# A nanobody on a helical repeat surface

How does a binder grip a surface where greasy and polar groups sit side by side? This site, mostly helical, mixes tyrosine rings and aliphatic side chains with asparagines and charged residues, and any polar group that loses its water needs a new partner. The target is a TPR domain protein from Methanosarcina sp. Kolksee, a putative component of a TonB system.

Target sequence: MGRYEEAIIAYDKAIETGPKYIHAWNNKGIALYCLGRYEEAIITYKKALEINPKYVPAWNRKGNAFNDLGRYEEALQAYEKALEIDPKYVYAWHNKGIALENLGRHEEASACYKRAEELKNK

Starting nanobody: QVQLQESGGGLVQAGGSLRLSCAASGSKYPIFRMGWYRQAPGKQRELVAHSTDDGIINYADSVKGRFTISRDNAKNTVYLQMNSLKPEDTAVYYCNAQTKDGGDNFLFYWGQGTQVTVSS

Structure prediction before any mutation:
């Protein structure tokens, strides 16, 4: 059993004890994502977002999981939600650009990359 | 920034083999995942294969048994051995890398692509 599977077992135990512990849900989602279990990761990030709908990292990570499933429009929506909450979240600008490029929307992607680069320089 | 340099594409007869390679440079952060996507004309990019730094590998169903991904973590280099090639494998193949800062945030990077053309 690898490190991510062991982590999921531990997070499941934490969730049984404290179902509203947002970090357990988020960290379980990360472990599932790293295993390539993207649909399960999305469900898990949704649970974190039910606890705190303004938790920007979970919006971005949900976008990453959608992107890896080839569900690029849903990825875009998740990244846009992250940026609505925190317009300075560099990772979501960059990753939004990737989703747009996968959709063939190259000029919009270039604008997102430029925005991400500008934020890194501040 | 991460720069990805692909090589190994070309023209090959159906049933033939090619080996792609891709080296990453310029990364501030450990490279968590490297892999290959492909894009045929008029289609979206699709996953071909990817490998994490600790050996978690995923293949598209259409290439299982024919393609093998491998990775040299010390050189930040990923390889794709493509055997039993079919005309439907014709596409631009893009190297992909995913970095992981402080452990929690992922960024995606693409190479420029290398053309693979499989003639019947």
């Amino acid at each position: 059993m690898g490190r991510y599977e062991e982590a999921i077992i531990a997070y499941d135990k934490a969730i049984e004890t404290g179902p509203k512990y947002i970090h357990a849900w988020n960290n379980k989602g990360i472990a599932l994502y790293c295993l390539g279990r993207y649909e399960e990761a999305i469900i898990t990030y949704k649970k974190a977002l039910e606890i705190n709908p303004k938790y920007v990292p979970a919006w971005n990570r949900k976008g990453n999981a959608f992107n890896d499933l080839g569900r690029y429009e849903e990825a875009l929506q998740a990244y846009e939600k992250a940026l609505e909450i925190d317009p300075k979240y560099v990772y979501a600008w960059h990753n939004k650009g990737i989703a747009l490029e996968n959709l063939g929307r190259h000029e919009e992607a270039s604008a997102c990359y430029k925005r991400a680069e500008e934020l890194k320089n501040k | 920034q991460v720069q990805l340099q692909e090589s190994g594409g070309g023209l090959v007869q159906a049933g033939g083999s090619l080996r792609l390679s891709c080296a990453a440079s310029g990364s501030k952060y450990p490279i968590f995942r490297m892999g290959w996507y492909r894009q045929a004309p008029g289609k979206q990019r699709e996953l071909v294969a990817h490998s994490t730094d600790d050996g978690i590998i995923n293949y598209a169903d259409s290439v299982k048994g024919r393609f093998t991904i491998s990775r040299d973590n010390a050189k930040n280099t990923v390889y794709l051995q493509m055997n039993s090639l079919k005309p439907e494998d014709t596409a631009v193949y893009y190297c992909n890398a995913q970095t992981k800062d402080g452990g929690d945030n992922f960024l995606f990077y693409w190479g420029q692509g290398t053309q693979v053309t499989v003639s019947s």

All structures and binding outcomes here are computed, not measured. Residues are numbered sequentially along each chain, not by an antibody scheme. Each trial edits the best nanobody so far, called the reference, and is compared with it.

## The CDRs and the target's tyrosines

Q: In the binder, CDR1's R33 forms a salt bridge with target D68, and both it and CDR2's H50 hydrogen-bond to target Y38. What do R33V and H50V do together?

A: Predicted affinity is far lower. No reliable binding pose emerges, plausibly because valine cannot supply those polar bonds, though neither edit can be blamed separately.

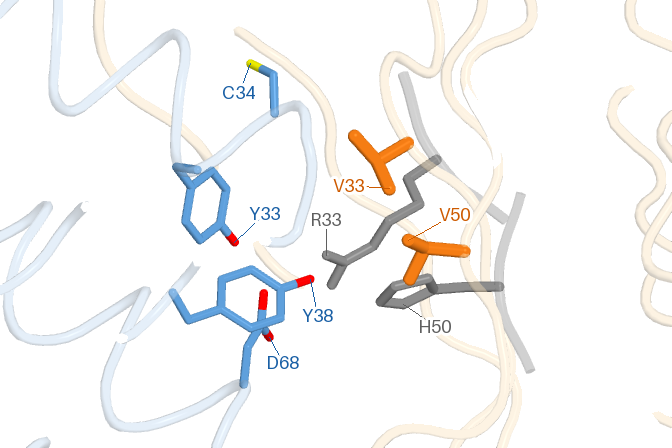
R33V and H50V, with old side chains gray, new ones orange, and target Y33, C34, Y38 and D68 blue. These views use one predicted model apiece and draw its polar contacts as dashes; the text goes by what most predictions agree on, which may be fewer bonds.

Q: CDR3's Q98 lies against target Y33 and hydrogen-bonds to it. What follows from Q98A?

A: The edit is predicted to be harmless, but it is not kept. Alanine makes no lasting contact, while binder R33 gains a hydrogen bond to target Y33 that may compensate.

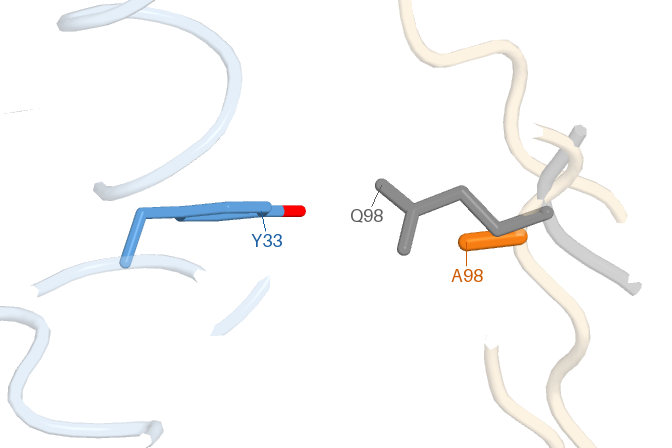
Q98A beside target Y33.

Q: Binder R33 links target Y38 and D68, while CDR3's N105 hydrogen-bonds to target Y89 and rests on Y91. How does R33K with N105Y fare?

A: It ranks lower. Lysine keeps arginine's partners, and tyrosine keeps asparagine's while adding target P57, so the contacts do not explain the loss.

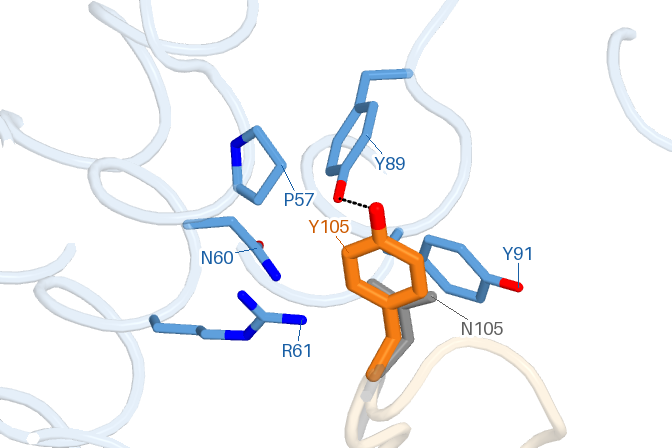
N105Y near target P57, Y89 and Y91.

## CDR3 and its surroundings

Q: Binder D104 hydrogen-bonds through its backbone to target R61. What happens with D104Q?

A: The design is predicted to bind more tightly and becomes the reference. Glutamine keeps the backbone bond and reaches target I30. In the framework, R45 and W110 gain contact with target N102, and W110 with E101, while binder Y37 loses its bond to target D68. The benefit may come from a broader resettling of the binder.

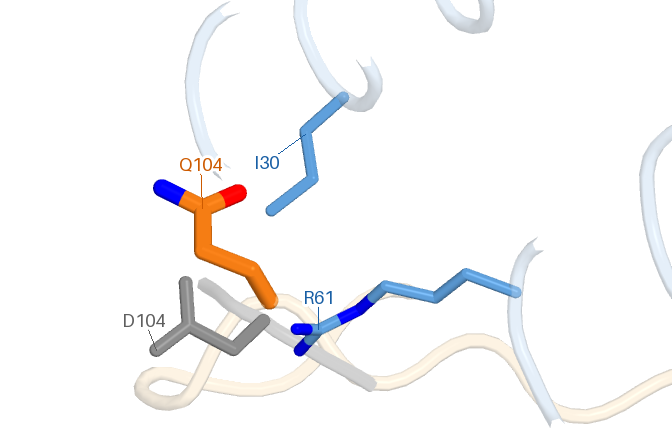
D104Q with target I30 and R61.

Q: Binder D101 hydrogen-bonds to target Y91, and binder N105 touches that ring while bonding to target R61 and Y89. What about D101M with N105Y?

A: This pair comes out behind in the prediction. Both new side chains lie against target Y91, but the hydrogen bonds are gone, suggesting that bulk is a poor substitute for polar pairing here.

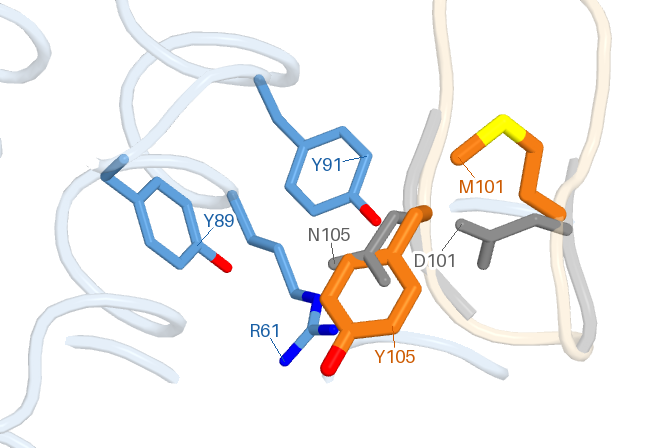
D101M and N105Y with target R61, Y89 and Y91.

Q: Binder F108 sits against target N64, N95 and I98, with its backbone bonded to H94. What does F108N do?

A: Predicted affinity is lower. Asparagine retains target H94 and I98 but leaves N64 and N95, and binder W110 slips away from target E101 and N102. The lost packing may be costly in this version of the loop.

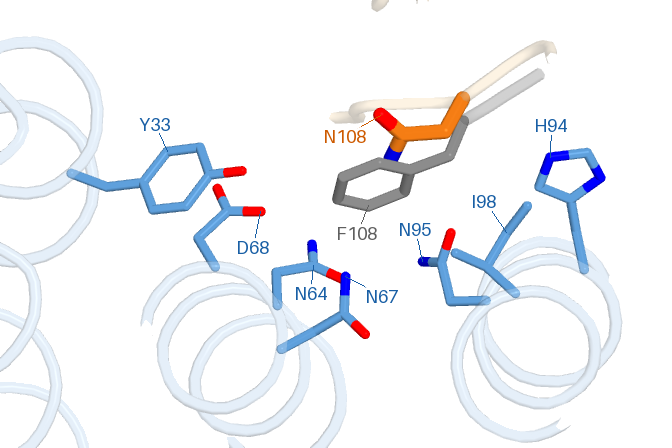
F108N among target N64, H94, N95 and I98.

## CDR1, CDR2 and the length of CDR3

Q: Binder R33 holds target Y38 and D68, and binder Q104 meets target I30 and R61. What if R33V accompanies Q104R?

A: The design ranks far lower, with no trustworthy placement on the target. Losing the salt bridge is a likely cause, as in the earlier R33V trial, but Q104R may contribute.

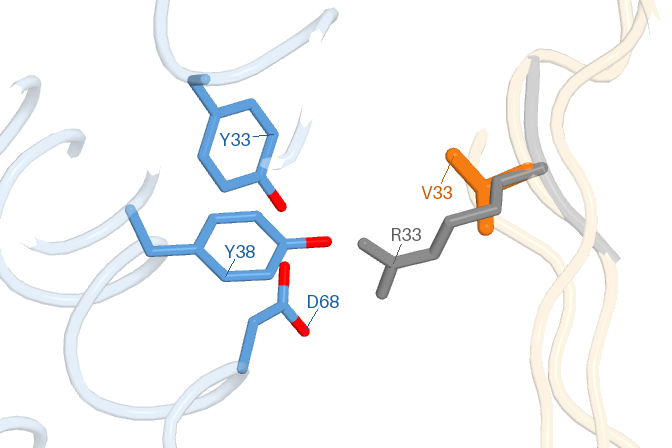
R33V near target Y33, Y38 and D68, with the variant laid onto the earlier design's pose.

Q: In CDR3, F106 covers target Y33 and C34, and L107 lies on target Y91 and H94. How do F106G and L107T change things?

A: The binder is predicted to bind much more weakly. Glycine preserves only a backbone bond to target N95, and threonine touches H94 but not Y91. Together the edits probably remove too much buried nonpolar surface, and glycine may also loosen the loop.

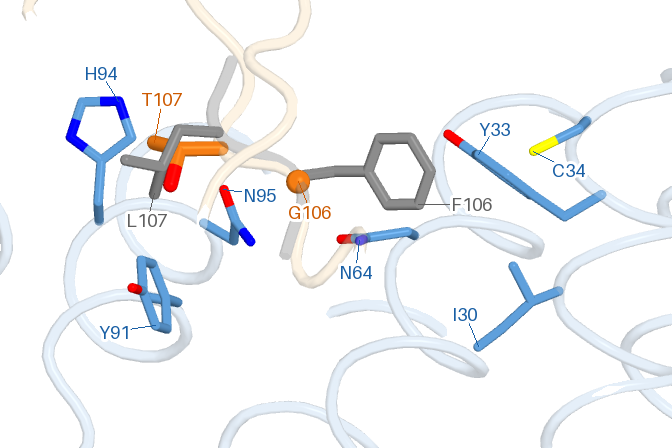
F106G and L107T facing target Y33, C34, Y91 and H94.

Q: CDR2's D53 has no regular partner, while binder Q104 contacts target I30 and R61. What comes of D53N with the reversion Q104D?

A: Predicted affinity is about unchanged, and the reference stays. Aspartate now makes both of glutamine's contacts, so reaching target I30 does not require glutamine, and its earlier advantage may depend on context.

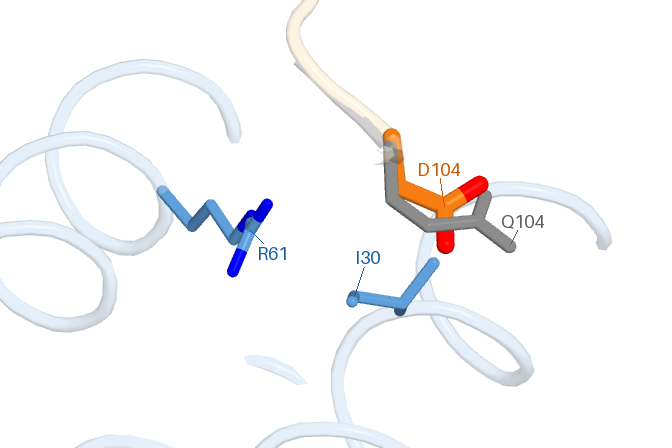
Q104D with target I30 and R61.

Q: What does R33F alone do, placing a ring where the binder's arginine bonds to target Y38 and D68?

A: It is predicted to be very harmful, leaving no convincing docked arrangement. Phenylalanine has neither a charge nor a side-chain hydrogen-bond donor, so this single edit supports reading R33 as a polar anchor.

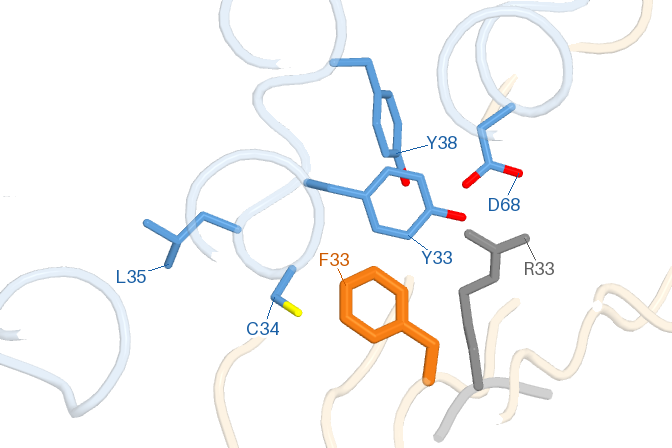
R33F near target Y33, Y38 and D68.

Q: Binder Q104 engages target I30 and R61, and CDR3's Y109 leans on target H94. Where do Q104T and Y109R leave the design?

A: It falls far behind in the prediction. Threonine only grazes target R61, and arginine merely brushes H94 and I98. A branched side chain might disturb the loop's backbone, or the missing ring might matter; the trial cannot separate these.

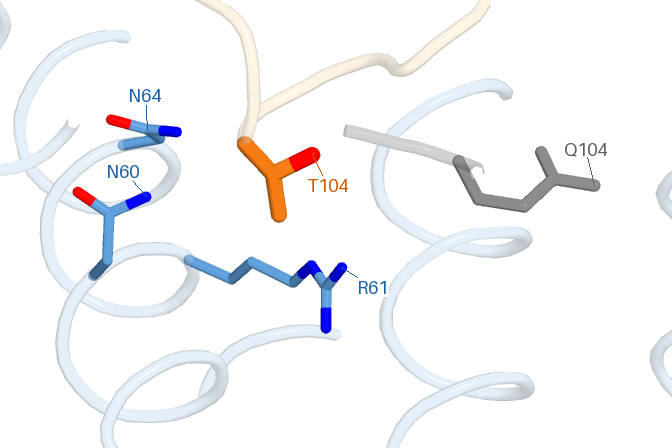
Q104T near target N60, R61 and N64, with the old binder laid onto the new pose.

Q: CDR2's N58 skims target Y38, and binder D101 hydrogen-bonds to target Y91. What is the effect of N58T with D101N?

A: Binding is predicted to be weaker. Threonine finds no stable partner, and asparagine touches target Y91 without the hydrogen bond. As with methionine, losing aspartate's charged acceptor may hurt, though neither substitution is tested alone and other contacts also shift.

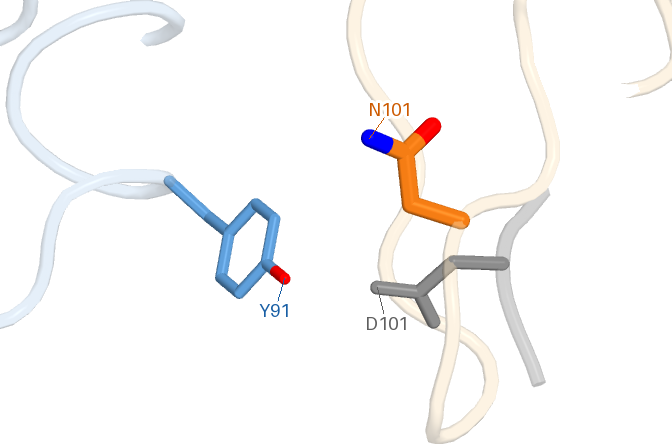
D101N beside target Y91.

## Around target D68, H94 and Y33

Q: CDR3's G102 makes no persistent contact, while binder F108 rests on target N64, N95 and I98. What happens when G102S joins F108N?

A: The pair ranks higher, and both edits enter the reference. Asparagine again keeps target I98 and the backbone bond to H94, while serine has no consistent partner. Since F108N alone ranks lower, G102S appears to make the difference. The contacts do not show why, although serine could restrict the loop's shape.

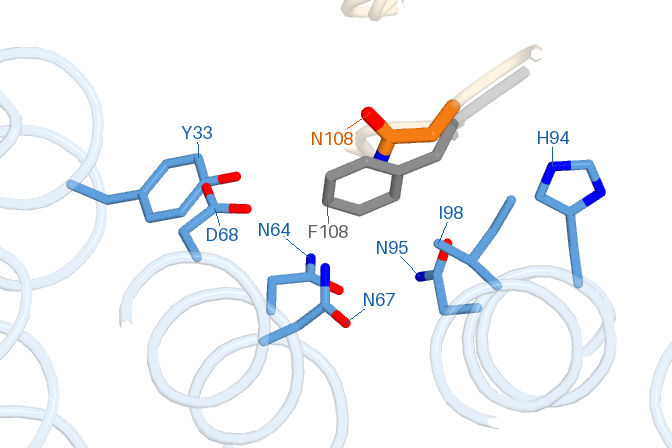
F108N with target N64, D68, H94 and I98.

Q: Binder H50 hydrogen-bonds to target Y38, and binder N108 contacts target H94 and I98. What do H50R and N108Q bring?

A: Predicted affinity is higher, and both are carried forward. Arginine keeps the bond to target Y38, lies along Y38 and D68, and bonds to D68's backbone. Glutamine keeps asparagine's contacts and adds its own hydrogen bond to D68. Longer donors seem to suit this acidic spot, though neither edit can claim the gain alone.

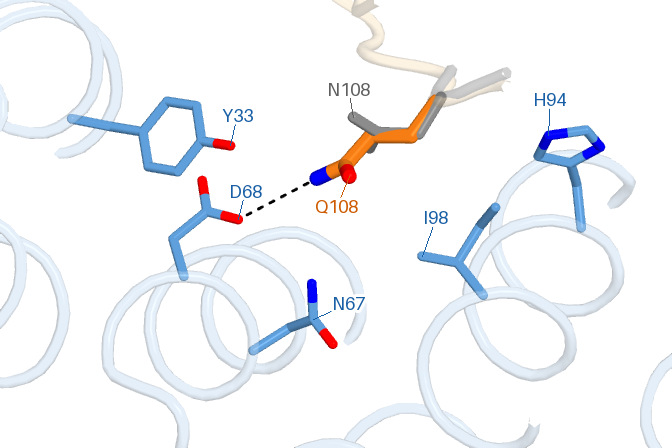
N108Q with target D68, H94 and I98.

Q: Binder F106 now nestles against target I30, Y33 and C34. What does an added hydroxyl do in F106Y?

A: The design ranks far lower, so the edit is dropped. Tyrosine keeps target Y33 and the backbone bond to N95 but loses I30 and C34. The hydroxyl probably fits poorly in this largely nonpolar patch.

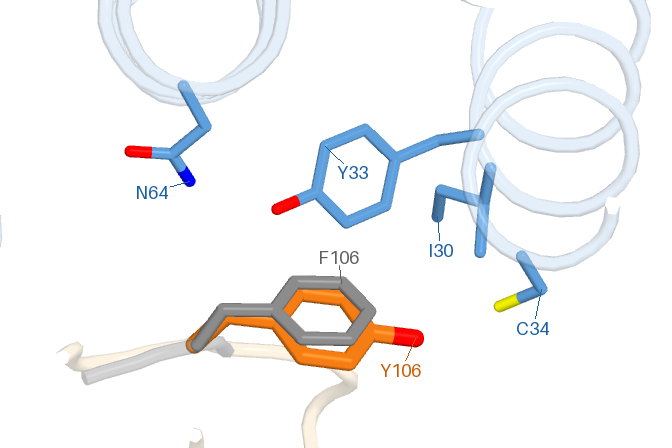
F106Y against target I30, Y33 and C34.

## The whole interface

The best design carries H50R, G102S, D104Q and F108Q relative to the start. It is predicted to bind far more tightly, with a confidently modelled interface.

Final nanobody: QVQLQESGGGLVQAGGSLRLSCAASGSKYPIFRMGWYRQAPGKQRELVARSTDDGIINYADSVKGRFTISRDNAKNTVYLQMNSLKPEDTAVYYCNAQTKDSGQNFLQYWGQGTQVTVSS

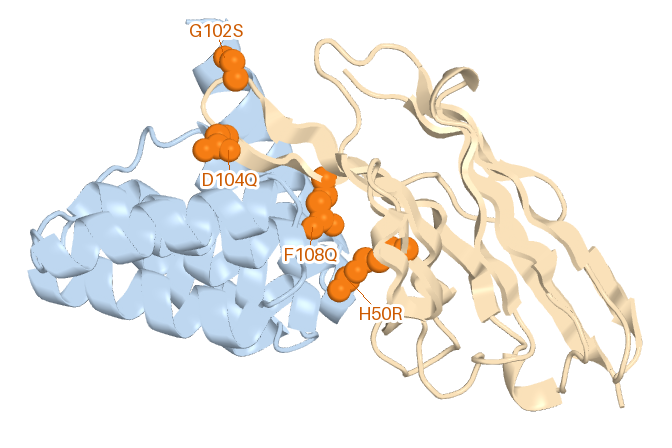
The final complex, with the target pale blue, the binder pale orange, and side chains that differ from the start as orange spheres.

What does this target want? Around its Y38 and D68, the predictions favor long hydrogen-bond donors: arginine at binder position 33, supported by the pairing of R50 and Q108. Along CDR3 they favor phenylalanine at 106 against target I30, Y33 and C34. Trials with paired edits also point, less firmly, to keeping binder L107 and Y109 for packing, and D101 and N105 for hydrogen bonds near target Y91. Binder Q104 and S102 are favored in context, perhaps through how the loop sits.

The predictions argue against a nonpolar residue at binder position 33, tyrosine at 106, shrinking 106 and 107 together, and trading the loop's polar bonds for bulk.